# Fitting a nanobody to a Hexamita inflata peptidylprolyl isomerase

How does a binder cover greasy side chains while satisfying the charged and polar groups beside them? This site on a peptidylprolyl isomerase from Hexamita inflata poses that problem with a cluster of aromatic rings, neighbouring acidic and basic residues, and a loop bearing leucines and a proline.

Target sequence: MNIEKKILRPGDGQHFPLRGQTITIHYTGAFTNKTVFDSSRHRNQVYRFRLGLDQTIKAFDIFYQMSLREHVVIKVPWQLAYGELGLPNVVPPKTDVMFDLELLKID

Starting nanobody: EVQLVESGGGLVQAGGSLRLFCAASGFSVSRSYIAWLRQAPGKRREWVALILYNGNTDYADSVKDRFTISRDNAKNTVSLQMNSLKPEDTAIYFCARRRGAIFRLWGQGTQVTVSS

This is the structural model for those sequences.
Amino acid sequence: MNIEKKILRPGDGQHFPLRGQTITIHYTGAFTNKTVFDSSRHRNQVYRFRLGLDQTIKAFDIFYQMSLREHVVIKVPWQLAYGELGLPNVVPPKTDVMFDLELLKID
Amino acid sequence: EVQLVESGGGLVQAGGSLRLFCAASGFSVSRSYIAWLRQAPGKRREWVALILYNGNTDYADSVKDRFTISRDNAKNTVSLQMNSLKPEDTAIYFCARRRGAIFRLWGQGTQVTVSS
């Protein structure tokens, strides 16, 4: 299963996060019909997590391939997102999703 | 301070039972979406049980009918009763608070080991 990535704004091409580093991002998750199910931007609250430590869906491993300040949209097959079970009240079972992702900071 | 702390893990024989506890501080479990997740060696972390603030529960197929998630609002805890345990249930078990599509607050985890 492949993640389709479209670059909206290139990053610096030089600083890529490594496994275990804390990164700061903005994300917006939407269904393929463009309906938003969650957004860090709508809450005006960045999301910080340690890359590669299974704190997020598999698709967020895409950040290994993103440089600082890169802004992308990805289309994610459900197997790499919320899987067969989905996430109750947020994402139905077996549902492909899209994410708008922006890499804001690498610690 | 906002925290989740897991307890109750241990070594148990296959077919046995174990009860895990998740103590919350700094927020109310009654108004939160709380999940139990597990991470087996070399595997990705996966959710196994959820309880919503309205009390509705949901389970992964691999644990359905064997695990029961429950909430004690007076003690501000969430627990996971695990029955008919199998060696494949061996994992570190985490409780986590969900906000939207993201788990933002994690406990440190408690080890469960099921021997044959």

All structures and outcomes here are computed predictions, and none has been tested in the lab. Residues are numbered sequentially along each chain, without an antibody numbering scheme. Each variant mutates the best nanobody so far, called the reference, and is compared with it.

## The CDR loops and their target partners

What happens when I102T puts a small polar residue in CDR3?

Result: The variant is expected to be a much weaker binder. The nanobody's Ile102 rests against target Tyr27 and Tyr47, and with threonine there is no reliable binding pose. A shorter, hydroxyl-bearing side chain probably offers these rings too little nonpolar surface.

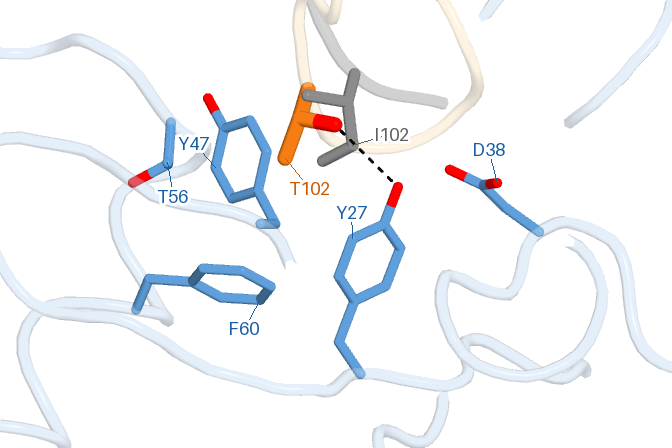
I102T is shown with the old side chain in gray, the new in orange, and target Tyr27, Asp38, Tyr47, Thr56 and Phe60 in blue. Only one of the repeated predictions is pictured each time, with dashes for its possible hydrogen bonds; the description keeps to bonds found in a majority of the models.

How does an aromatic ring fare in CDR2, with L50F?

Result: Affinity is expected to fall sharply. Binder Leu50 lies against target Pro88, whereas the variant's placement is uncertain. Aromatic rings often pair well with proline, but this one may be too bulky for the space.

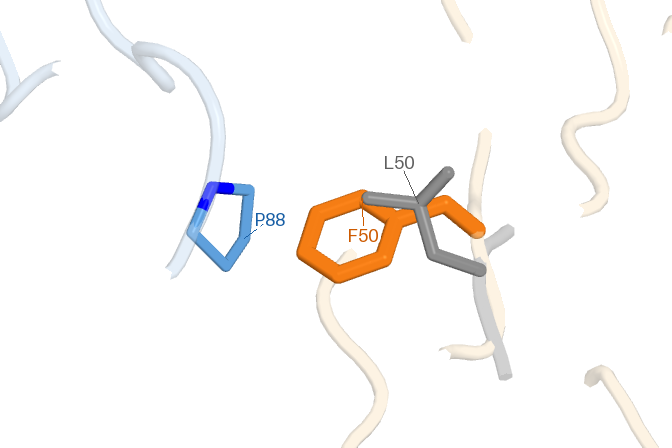
L50F appears beside target Pro88.

What does adding a side chain through G100S do?

Result: It is expected to hurt badly. Gly100 in CDR3 only grazes target Asp38, Leu87 and Val90, yet serine leaves the complex poorly defined. The loop may need backbone angles that glycine adopts most easily.

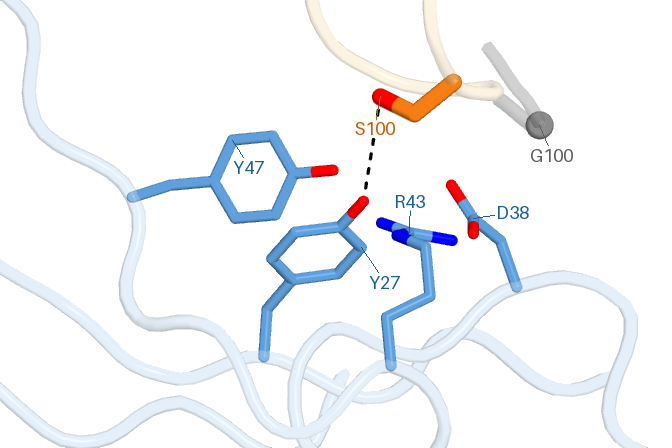
G100S is drawn with target Tyr27, Asp38, Arg43 and Tyr47.

What follows when R104L removes a CDR3 charge?

Result: The mutation is expected to reduce affinity. Binder Arg104 sits near the like charge of target Arg43, but also hydrogen bonds to the backbone of target Val46. Leucine yields no dependable pose, suggesting that arginine's interactions outweigh the repulsion.

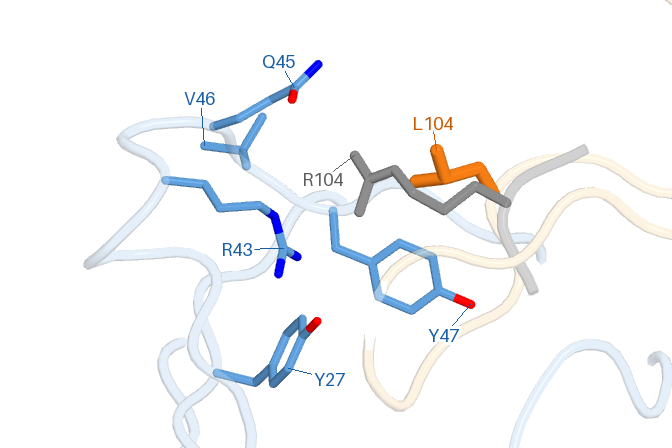
R104L is shown with target Tyr27, Arg43, Gln45, Val46 and Tyr47.

How do Y59R and G100I fare together?

Result: Much weaker binding is expected. Tyr59 in CDR2 has no lasting target contact, binder Gly100 has only glancing ones, and the variant cannot be placed reliably. Glycine's loss is a plausible cause, given G100S, but the two mutations are not separated.

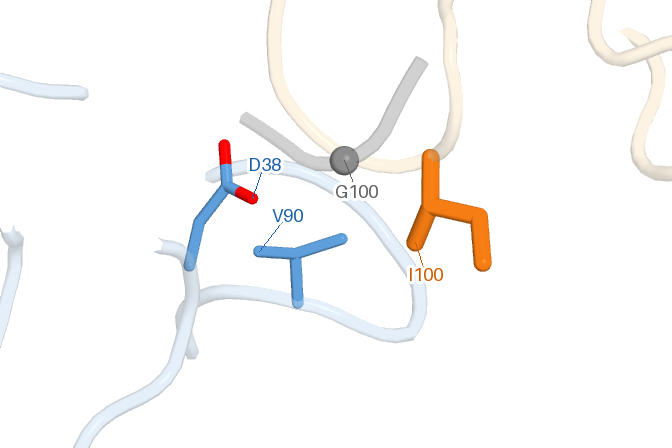
G100I is overlaid on the reference pose near target Asp38 and Val90.

What about Y33F paired with G100D?

Result: This pair is expected to reduce affinity greatly. Tyr33 in CDR1 makes no consistent contact, and the variant's binding geometry is unresolved. Aspartate might strain CDR3 or repel target Asp38, though Y33F could also contribute.

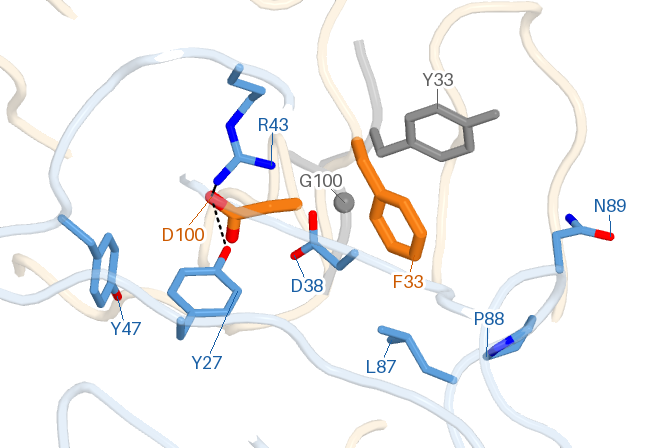
G100D and Y33F appear with target residues including Asp38, Arg43, Leu87 and Pro88.

How does the site respond to the negative charge of I102E?

Result: A far weaker binder is expected. The fit of binder Ile102 against target Tyr27 and Tyr47 gives way to an uncertain pose. Burying a carboxylate costs favorable interactions with water, so this result, like threonine's, suggests a nonpolar preference.

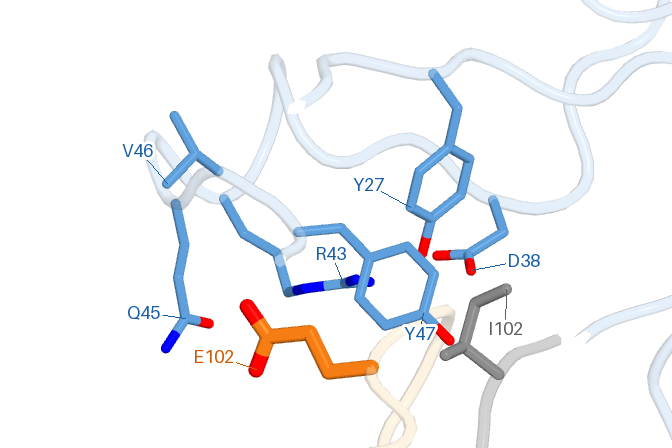
I102E is overlaid on the reference pose among target residues including Tyr27, Asp38 and Tyr47.

What does exchanging one positive residue for another, R98K, do?

Result: The swap is expected to hurt severely. Arg98 in CDR3 leans on target Leu87 and hydrogen bonds to the backbone of target Pro88. Lysine gives no clear arrangement, so arginine's reach and flat guanidinium group may matter beyond its charge.

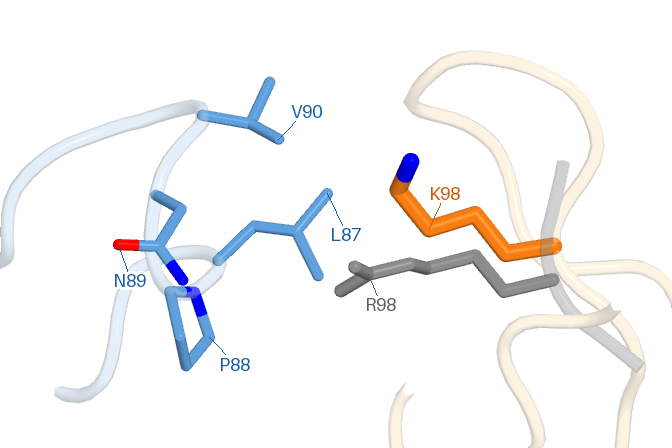
R98K is drawn with target Leu87, Pro88, Asn89 and Val90.

## CDR1 and CDR2

What comes of removing a CDR1 hydroxyl with S32A?

Result: It is expected to enhance affinity greatly, and this variant becomes the reference. Neither serine nor alanine here touches the target consistently, although binder Ala60 now meets target Leu85. Direct contacts do not explain the gain; a shift in how the nanobody sits is one possibility.

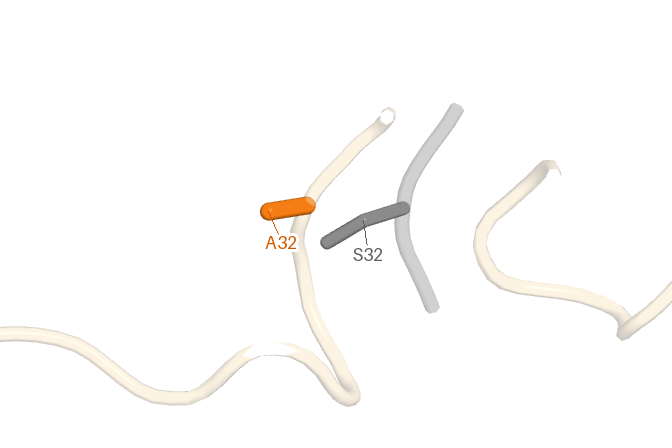
S32A is shown with no target residue close enough to draw.

How does an acidic residue fare in CDR2, with L50D?

Result: The variant is expected to bind far more weakly. Binder Leu50 covers the nonpolar ring of target Pro88, while aspartate leaves the pose in doubt. Together with L50F, this suggests that both size and hydrophobicity matter.

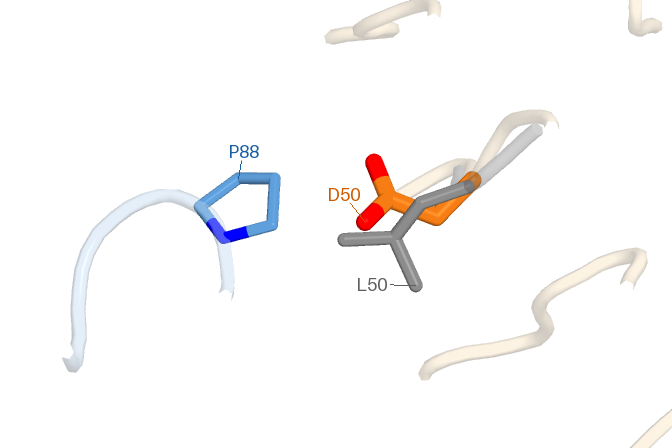
L50D appears next to target Pro88.

What is the effect of combining L52V and D58R?

Result: A large loss of affinity is expected. Binder position 52 still brushes target Asn89, and position 58 still rests on target Pro88. Elsewhere, binder Arg104 loses contact with target Gln45. These modest changes neither explain the size of the loss nor single out one mutation.

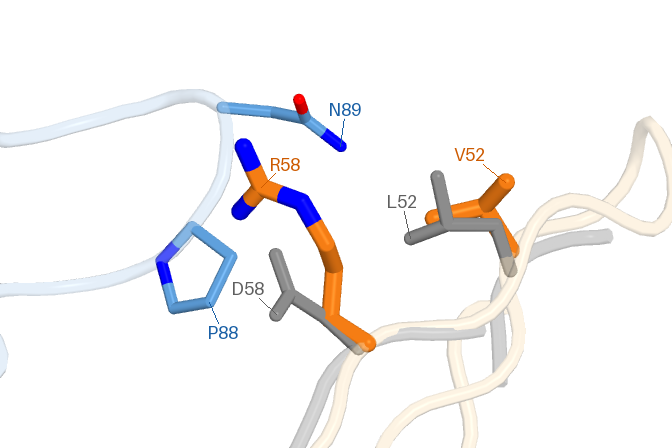
D58R and L52V are drawn with target Pro88 and Asn89.

## CDR3 between the aromatic cluster and the proline loop

What happens when R98T and R99Q neutralize adjacent arginines?

Result: Together they are expected to hurt greatly. Binder Arg98 engages target Leu87 and Pro88, while binder Arg99 lies against the similarly charged target Arg43 and hydrogen bonds to target Gln45. The variant has no trustworthy pose, and this pair alone cannot show which mutation is responsible.

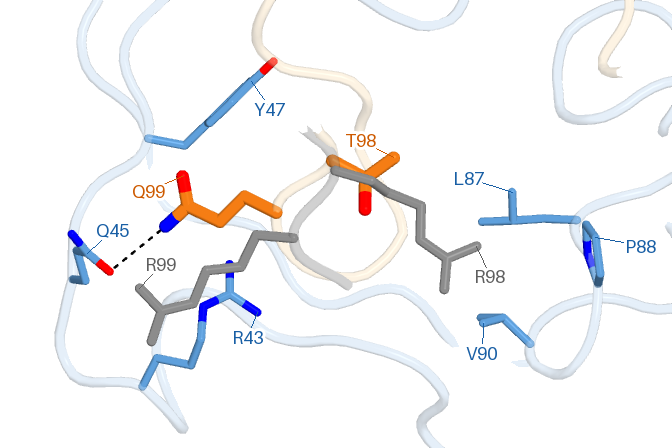
R98T and R99Q appear with target residues including Arg43, Gln45, Leu87 and Pro88.

How does the longer, unbranched side chain of I102M fare?

Result: This variant is expected to be a stronger binder and becomes the reference, retaining S32A. Binder Met102 keeps isoleucine's contacts with target Tyr27 and Tyr47 and also reaches target Phe60 and Phe99. Binder Arg104 gains contact with target Tyr47 too. Flexible, largely nonpolar methionine probably fills the aromatic pocket more fully, without the polarity of threonine or glutamate.

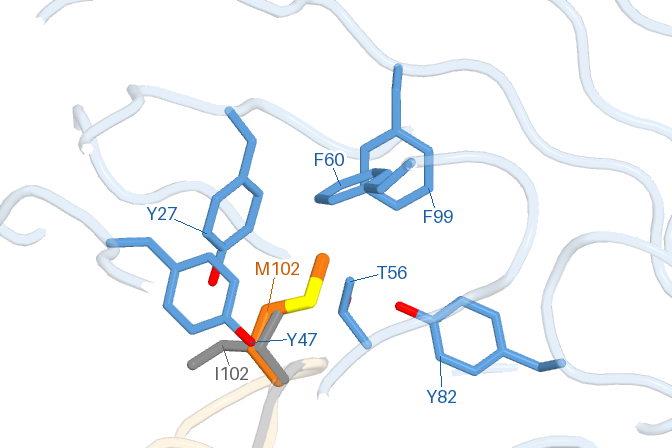
I102M is shown with target Tyr27, Tyr47, Thr56, Phe60, Tyr82 and Phe99.

What does changing the neighbouring ring with F103H do?

Result: It is expected to reduce affinity steeply. Binder Phe103 presses against target Leu87 while its backbone hydrogen bonds to target Tyr47. With histidine the placement becomes unreliable, perhaps because a smaller, more polar ring is a poor partner for leucine.

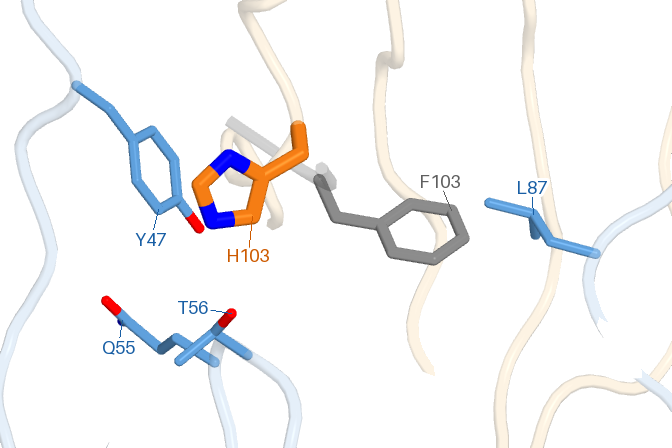
F103H is overlaid on the reference pose with target Tyr47, Gln55, Thr56 and Leu87.

What does R98T do by itself?

Result: Binding is expected to be much weaker. Threonine is probably too short to reproduce binder Arg98's contacts with target Leu87 and Pro88, and no convincing pose emerges. This mutation could therefore account for the earlier loss with R98T and R99Q.

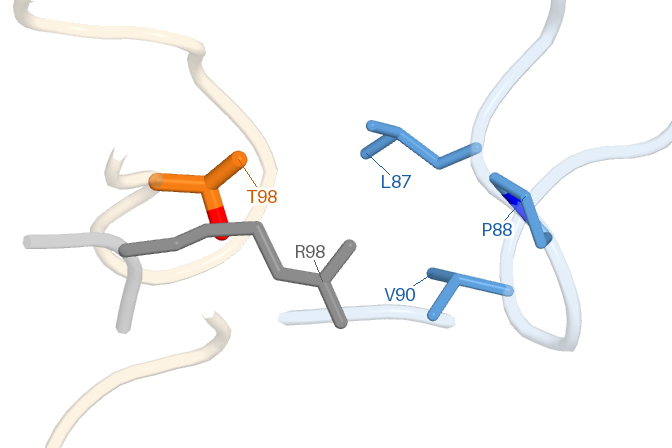
R98T is drawn with target Leu87, Pro88 and Val90.

## The polar rim

How do D58Y and R99Q, each removing a charge, fare together?

Result: The pair is expected to help, and both mutations join the reference. Binder Tyr58 keeps aspartate's contact with target Pro88 and adds a hydrogen bond to target Asn89. Binder Gln99 still touches target Arg43 and hydrogen bonds to target Gln45, now without a positive charge. The framework's Arg45 also gains a hydrogen bond to the backbone of target Leu53. Added bonding and reduced repulsion are both plausible reasons, but neither mutation is tested alone.

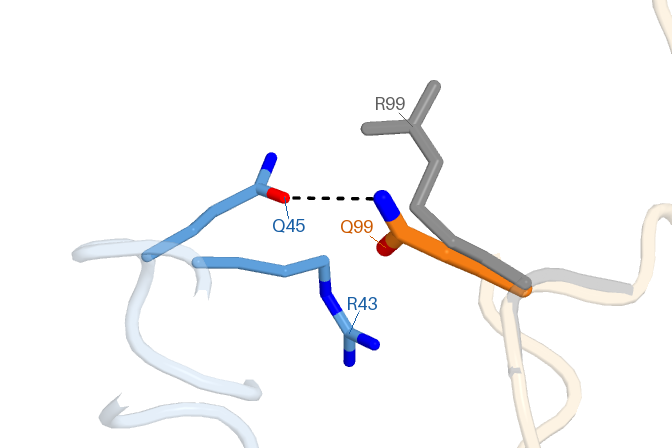
R99Q appears with target Arg43 and Gln45.

## The whole interface

The best design carries S32A, D58Y, R99Q and I102M. It is expected to be a much stronger binder than the starting nanobody, and its interface is predicted with confidence.

Final sequence: EVQLVESGGGLVQAGGSLRLFCAASGFSVSRAYIAWLRQAPGKRREWVALILYNGNTYYADSVKDRFTISRDNAKNTVSLQMNSLKPEDTAIYFCARRQGAMFRLWGQGTQVTVSS

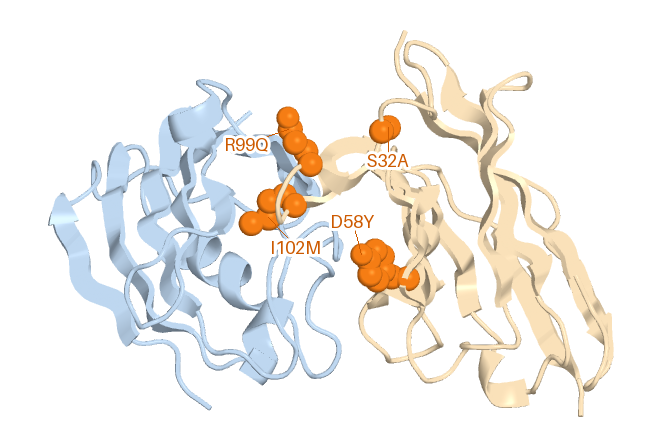
The final complex shows the target in pale blue and the binder in pale orange, with side chains that differ from the start as orange spheres.

The predictions favor a CDR3 that reaches into the target's aromatic pocket with a long, nonpolar side chain at binder position 102, where methionine is the best of those tried. Around it, they favor keeping the binder's Gly100, its Phe103 against target Leu87, and its Arg98 bonded to the backbone of target Pro88. Arginine is also preferred to leucine at binder position 104.

Against target Pro88, the preferred residue at binder position 50 is a medium-sized hydrophobe, leucine. Binder Tyr58 and Gln99, both neutral and able to hydrogen bond, are favored as a pair, and Ala32 is favored despite lacking a steady contact. The framework takes part too, although these positions are never varied: its Gln39 and Arg44 bond to target Asp54, and its Trp47 covers target Leu85 and Pro88.

The predictions argue against polar replacements at binder positions 50, 102 and 103, a bulky ring at 50, or adding a side chain at 100. Even a conservative swap such as lysine for Arg98 is expected to cost much of the affinity.